# Reshaping a nanobody against a VCBS repeat-containing protein

The target is a VCBS repeat-containing protein from Gammaproteobacteria, possibly a single domain of it.

Target sequence: MKTSAITLSALLFAGAANAATAEDFGATQDLLINEDVKTLHIVDINADNRKDLVWVTSTGAVKYKLKNNDGLASLESLPGTRWRLEYNHRNEVKFINFTVQGGVLETHDDKFYSISDITMSNTGTLDFCTPLSYGLDKTGCQWQYSVTEILPNVMKGVDKRLNATWVAYKLVN

Starting nanobody: EVQLVESGGGLVQAGGSLRLSCVASGIIVSTAVLAWYRQPPGNERDWVATIKKGRTHYADSVKGRFTVSRDNAKNTLYLQMNSLEPEDTATYYCWDMRRNIWGQGTLVTVSS

The predicted pose of the binder on its target:
């Protein structure tokens, strides 16, 4: 049976200044890998106030996948993880290793910057920063990063110094 | 299983030298990003040096006195410490940055 993937498309509203298009969304992600999806419904089937995925197969079977609360990383889940950060409109990659003390940012020219204490805002955004000087004995918060979206294996954000957006992918061992 | 084991610590007089070893298993030292950290008594863990491939970086407090090297045949990272000062007294740790694995440390005491 062929593996099915479902792509979310933007609705286009004529005349609206904030009309969503496909360009307003990130890269296509596979949502239901190895599933036979004939129809897809988005509905809260377990009354937890989160919309779930329900689909009907080509043979008429009904399947579901519940949305859980694991879409956002917490400060407690970051230590020990390593991420590849890619800028959307620059040919530049950085790596982040989070630790209990904050972390290490590694640039493409093999320099290392200390990451200051990582903070979570009241709205769930994650902020961190580095000094401008490399060397893990340097301190400061002159280069600021704001994470605008966190998923278990992906986060998206803004480099406030470059005014540039980025996507980071969690690396496995 | 990845393990890092430090050794070579001990008591040394100010102005003396020591060489610390970090023997690795489960990783290949030549391809890893490895670091030395130290924790002075009653203080937080401080960065000492990092090596990636052939490139090394040092904290300002040890630059010119400490040297990081590798022995790929023994899968071992070294820290050569010269011109030791009492302020270098600490437990020294080896760290695999990308895997976030620490050794158990080796104590260096520098007497005045």
């Amino acid at each position: 049976m062929k593996t099915s993937a479902i792509t979310l498309s933007a609705l286009l509203f004529a005349g609206a200044a904030n009309a969503a298009t496909a360009e307003d969304f990130g890269a296509t992600q596979d949502l239901l890998i190895n599933e036979d999806v004939k129809t897809l419904h988005i509905v809260d089937i377990n009354a937890d106030n989160r919309k779930d995925l329900v689909w009907v197969t080509s043979t008429g079977a009904v399947k579901y996948k519940l949305k859980n609360n694991d879409g956002l990383a917490s400060l407690e889940s970051l230590p020990g993880t390593r991420w590849r950060l890619e800028y959307n409109h620059r040919n530049e990659v950085k790596f982040i290793n989070f630790t209990v003390q904050g972390g290490v940012l590694e640039t493409h020219d093999d320099k290392f910057y200390s990451i200051s204490d990582i903070t979570m805002s009241n709205t769930g955004t994650l902020d961190f920063c580095t000094p401008l000087s490399y060397g893990l004995d340097k301190t400061g918060c002159q280069w600021q990063y704001s994470v605008t979206e966190i998923l278990p294996n992906v986060m998206k954000g803004v480099d406030k110094r470059l005014n540039a957006t980025w996507v980071a992918y969690k690396l496995v061992n | 299983e990845v393990q890092l084991v430090e050794s070579g610590g001990g008591l040394v007089q100010a102005g003396g030298s020591l060489r610390l070893s970090c023997v690795a298993s489960g990783i290949i030292v030549s391809t890893a990003v490895l670091a030395w950290y130290r924790q002075p008594p009653g203080n937080e863990r401080d960065w000492v040096a990092t090596i990636k491939k052939g490139r090394t970086h040092y904290a300002d407090s040890v630059k010119g006195r400490f040297t990081v090297s590798r022995d790929n045949a023994k899968n071992t990272l070294y820290l050569q410490m010269n011109s030791l000062e009492p302020e270098d007294t600490a437990t020294y740790y080896c760290w695999d940055m990308r895997r976030n694995i620490w050794g158990q440390g080796t104590l260096v005491t520098v007497s005045s």

The target's site combines strand residues (Gly80, Arg82, Asn97, Val104, Glu106, Asp110, Phe112) with loop residues (Thr99, Asp109, Tyr134 to Lys138). Numbering is sequential along each chain, not an antibody scheme.

Every structure here is computed, and every binding outcome is inferred from those structures without any measurement. Each mutant is compared with the parent sequence, the best design so far. Mutations are always in the binder.

## Serine in place of Gly54, lysine in place of Arg55

In CDR2, Gly54 has no steady target contact, while Arg55 hydrogen-bonds to the backbone of target Asp109. What follows when both change?

Prediction: The modelled interaction gets stronger, and this mutant becomes the parent sequence. Lys55 keeps the hydrogen bond and adds packing and a salt bridge with target Asp110, while Ser54 makes no steady contact. The new charge pair may explain the gain, but neither mutation is isolated.

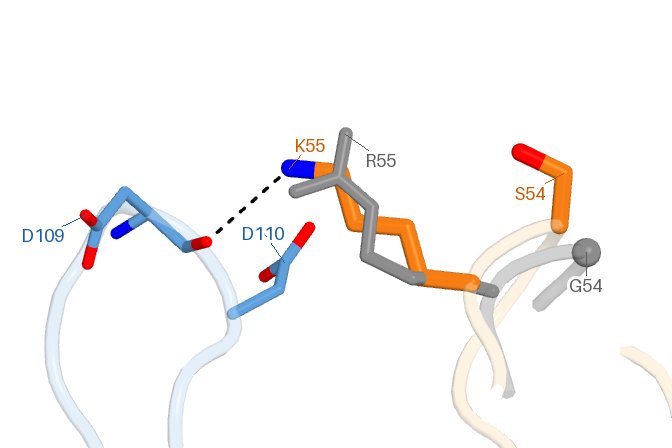
Ser54 and Lys55 near target Asp109 and Asp110, with old side chains gray, new ones orange and target residues blue. These views use one predicted model apiece and draw its polar contacts as dashes; the text counts only contacts that most of the models share.

## Isoleucine in place of Met97

The binder's Met97, in CDR3, rests against target Asn97, Val104 and Phe112. How does a branched hydrophobic side chain fare?

Prediction: This is a predicted loss. Isoleucine touches only Val104, perhaps because it lacks methionine's flexible reach in this pose.

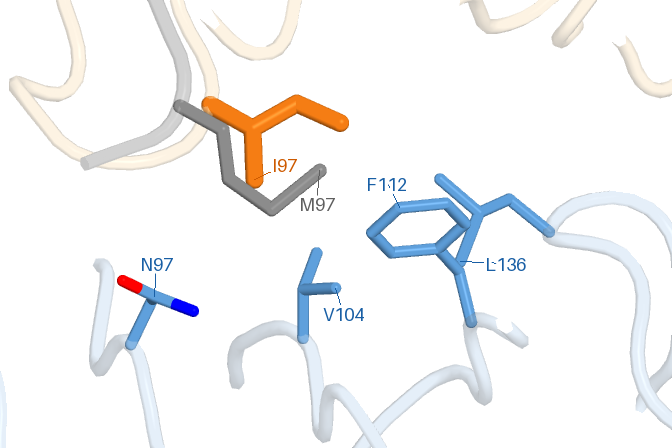
Isoleucine in place of Met97, with target Asn97, Val104, Phe112 and Leu136.

## Methionine in place of His57

His57 in CDR2 lies against the target's aromatic Phe112 and Tyr134. What happens with a flexible chain there?

Prediction: The modelled interaction weakens. Methionine reaches the same rings, but binder Lys55 loses its hydrogen bond to target Asp109. Histidine's ring may help position the loop.

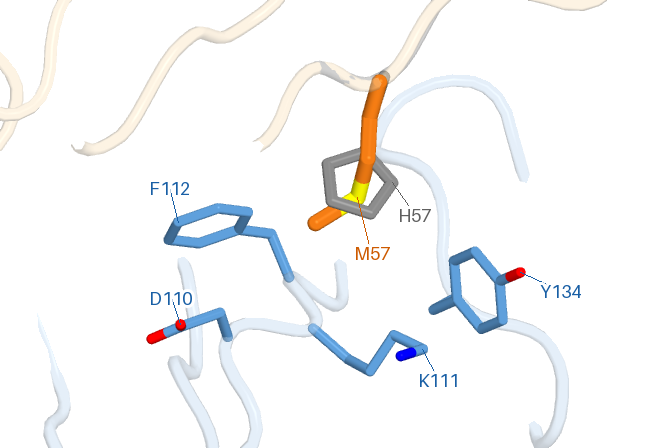
Methionine in place of His57, with target Asp110, Lys111, Phe112 and Tyr134.

## Asparagine in place of His57

What if a small amide replaces the histidine beside target Phe112 and Tyr134?

Prediction: A large predicted loss follows. Asparagine only grazes those rings and target Asp110, and the hydrogen bond from binder Lys55 again disappears. Both replacements suggest that histidine's size and flat shape suit this spot.

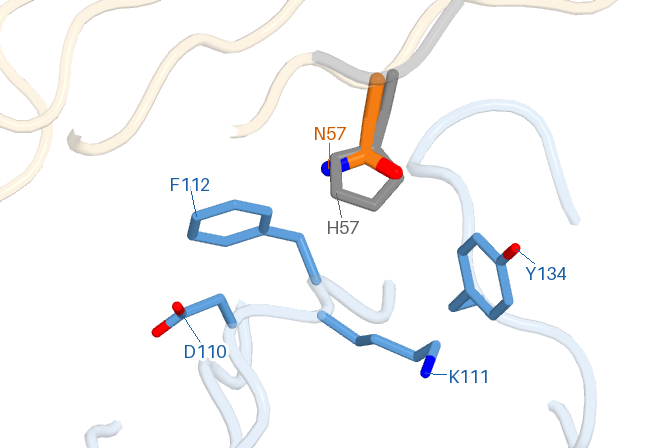
Asparagine in place of His57, with target Asp110, Lys111, Phe112 and Tyr134.

## Threonine in place of Ile28

Ile28 in CDR1 has no steady contact with the target. What does a more polar residue do?

Prediction: The modelled interaction is essentially unchanged, and the parent sequence stays. Threonine makes no steady contact either, which probably explains the indifference.

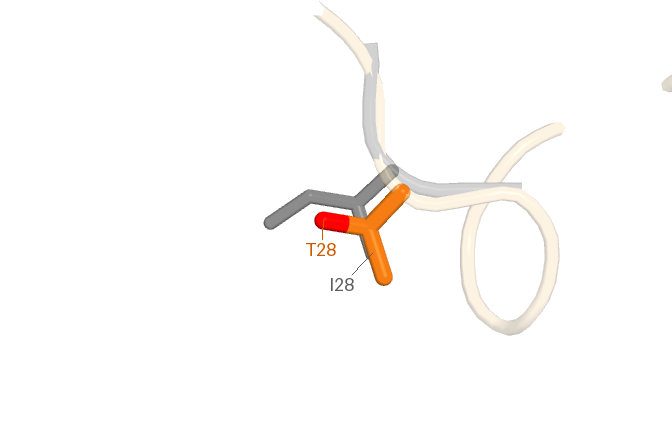
Threonine in place of Ile28, with no target residue near enough to draw.

## Lysine in place of Asn100

Asn100 in CDR3 sits against target Gly80. How does a longer, positive side chain behave here?

Prediction: The modelled interaction gets much weaker, and the mutant cannot be placed confidently. Crowding or repulsion from target Arg82 is conceivable, but no reliable contacts settle it.

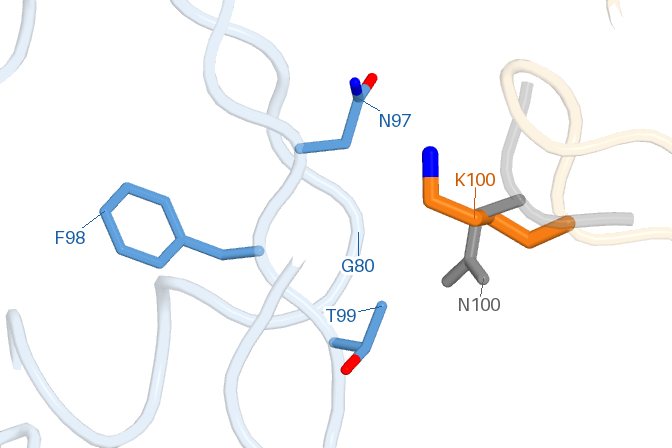
Lysine in place of Asn100, with target Gly80, Asn97, Phe98 and Thr99.

## Threonine in place of Lys52

Lys52 in CDR2 forms salt bridges with target Glu106 and Asp110 and packs against Asp110 and Phe112. What comes of a short, neutral replacement?

Prediction: The result is a predicted gain, and Thr52 joins the parent sequence. It keeps the packing and hydrogen-bonds to Asp110, as binder Ser54 now does too. Lys52's salt bridges go, along with binder Lys55's bridge to Asp110 and binder Met97's contact with target Asn97. Short hydroxyl side chains may fit around Asp110 better than neighbouring lysines do.

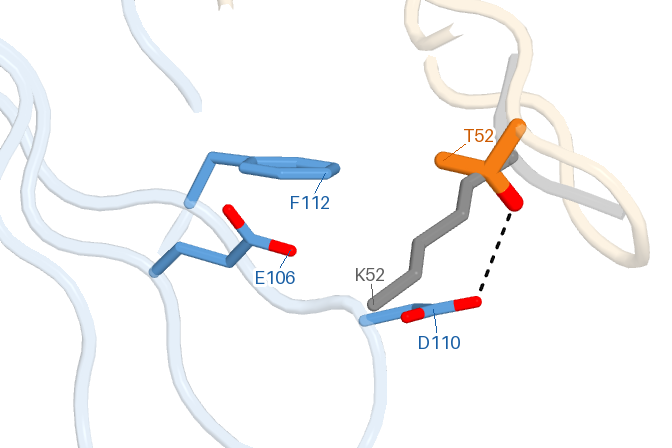
Threonine in place of Lys52, with target Glu106, Asp110 and Phe112.

## Serine in place of Thr52, lysine in place of Arg98

Thr52 hydrogen-bonds to target Asp110 and touches Phe112. Arg98 in CDR3 forms a salt bridge with target Glu106 and packs against Arg82 despite their like charges. What do these conservative mutations do together?

Prediction: The modelled interaction is weaker. Ser52 touches only Phe112, and Lys98 stays beside Arg82 without the salt bridge. Binder Ser54 loses its hydrogen bond and Lys55 its packing with Asp110, although Met97 regains target Asn97. Either mutation could be responsible.

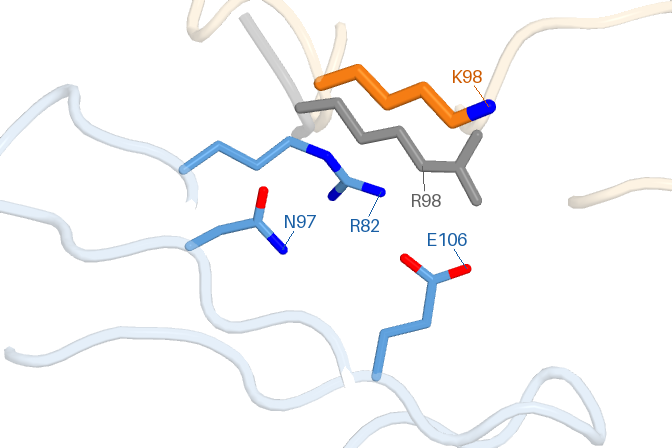
Lysine in place of Arg98, with target Arg82, Asn97 and Glu106.

## Asparagine in place of Trp95

Trp95 in CDR3 covers target Thr99 and Val104. What is the effect of a small polar residue?

Prediction: The predicted loss is large, with no trustworthy pose. Asparagine probably cannot replace the broad nonpolar face that tryptophan offers these residues.

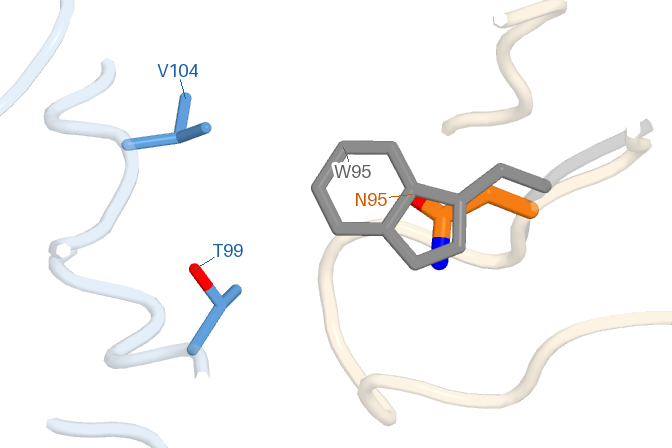
Asparagine in place of Trp95, with target Thr99 and Val104.

## Glycine in place of Arg98

Arg98 pairs with target Glu106 but also lies near positive Arg82. What happens without its side chain?

Prediction: The modelled interaction weakens sharply, and the binder's placement becomes uncertain. Losing the salt bridge and packing, perhaps with a floppier loop, seems to outweigh any relief from repulsion.

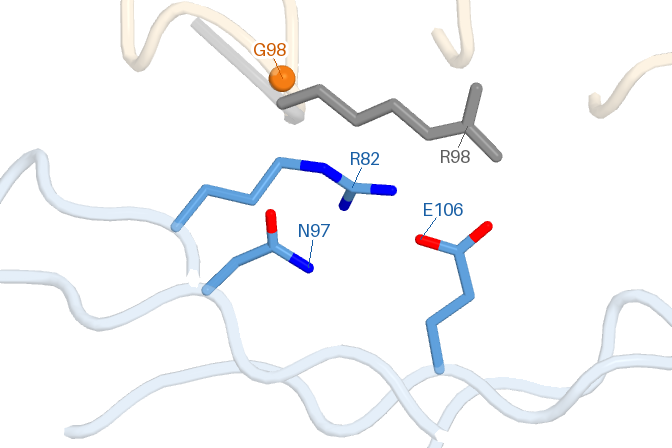
Glycine in place of Arg98, laid onto the parent's pose, with target Arg82, Asn97 and Glu106.

## Lysine in place of Ala59

Ala59 in CDR2 nestles against target Asp137. How does an opposite charge fare beside that acid?

Prediction: The mutant shows a predicted loss. Lysine hardly reaches Asp137 and forms no salt bridge, while binder Asp60 loses its backbone hydrogen bond to that residue. A small side chain probably allows a closer approach.

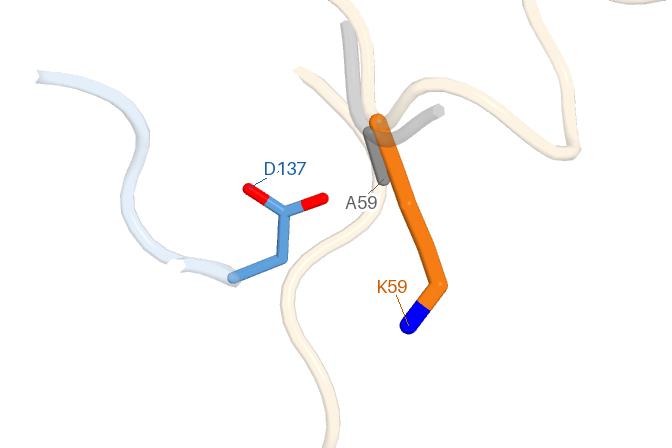
Lysine in place of Ala59, with target Asp137.

## Isoleucine in place of Met97, with Thr52 present

Binder Met97 now touches target Val104 and Phe112. What does isoleucine do in this parent sequence?

Prediction: The modelled interaction strengthens, and Ile97 is carried forward. It packs against target Asn97 and Val104, and binder Arg98 adds packing with Glu106, though neither Ile97 nor binder His57 touches Phe112. The earlier isoleucine mutant differs only in having Lys52, so Thr52 may shift the fit in isoleucine's favor.

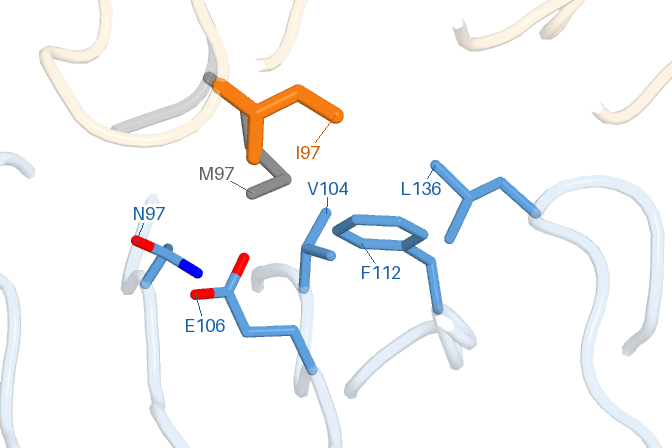
Isoleucine in place of Met97, with target Asn97, Val104, Glu106, Phe112 and Leu136.

## Tyrosine in place of Ser54, lysine in place of Arg98

Ser54 hydrogen-bonds to target Asp110, while Arg98 touches Arg82 and pairs with Glu106. How does this combination fare?

Prediction: A large predicted loss leaves no dependable pose. Tyrosine may be too bulky and lysine may miss Glu106, but their effects cannot be separated.

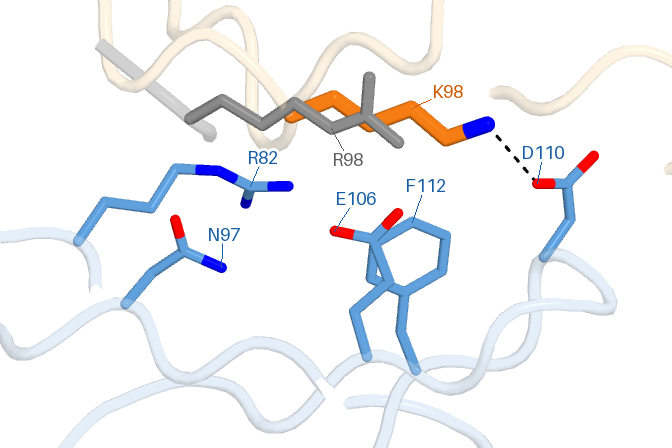
Lysine in place of Arg98, with target Arg82, Asn97, Glu106, Asp110 and Phe112.

## Serine in place of Thr50

Thr50 in CDR2 packs against target Phe112. What does removing its methyl group do?

Prediction: The modelled interaction becomes far weaker. Serine has no steady target contact, suggesting that the methyl group supplies important packing against the ring.

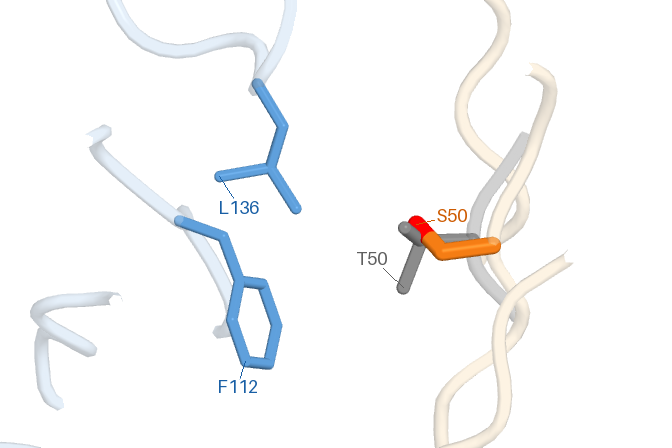
Serine in place of Thr50, with target Phe112 and Leu136.

## Glycine in place of Ser54, methionine in place of Ile97

Ser54 hydrogen-bonds to target Asp110, and Ile97 touches target Asn97 and Val104. What follows from restoring both starting residues?

Prediction: The outcome is a predicted loss. Binder Met97 and His57 regain Phe112, but Gly54 makes no steady contact and Arg98 no longer packs against Glu106. Methionine already trails isoleucine when Thr52 is present, and the missing hydrogen bond may add to the cost.

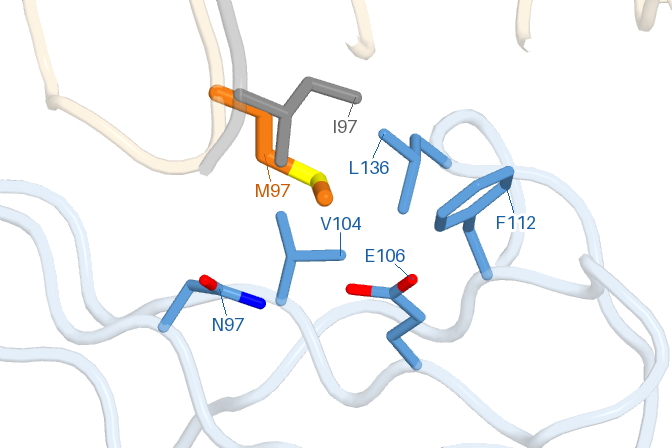
Methionine in place of Ile97, with target Asn97, Val104, Glu106, Phe112 and Leu136.

## The resulting design

The best design carries Thr52, Ser54, Lys55 and Ile97. Its predicted binding is far stronger than the starting nanobody's, with moderate confidence in the interface.

Final sequence: EVQLVESGGGLVQAGGSLRLSCVASGIIVSTAVLAWYRQPPGNERDWVATITKSKTHYADSVKGRFTVSRDNAKNTLYLQMNSLEPEDTATYYCWDIRRNIWGQGTLVTVSS

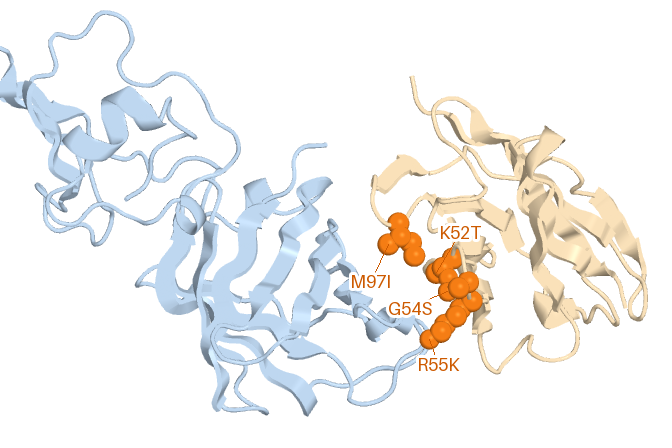
The final complex, target pale blue and binder pale orange, with side chains that differ from the start as orange spheres.

## What this target wants

Around target Asp109 and Asp110, the predictions favor short hydrogen-bond donors, binder Thr52 and Ser54, alongside Lys55. Nearby, they favor Thr50's methyl group against target Phe112 and His57's ring against Tyr134.

Target Val104 suits nonpolar cover from binder Trp95 and, once Thr52 is present, Ile97. Binder Arg98 is favored for reaching target Glu106, despite nearby Arg82.

Binder Val33 against target Phe112, Trp47 along Gly135 to Asp137, and Asp60 paired with Lys138 also contribute contacts, though they remain untested.

The predictions argue against shrinking binder Thr50, His57, Trp95 or Arg98, and against lysine in place of compact Ala59 or Asn100. Even beside the target's acids, they favor close fit over simply adding positive charge.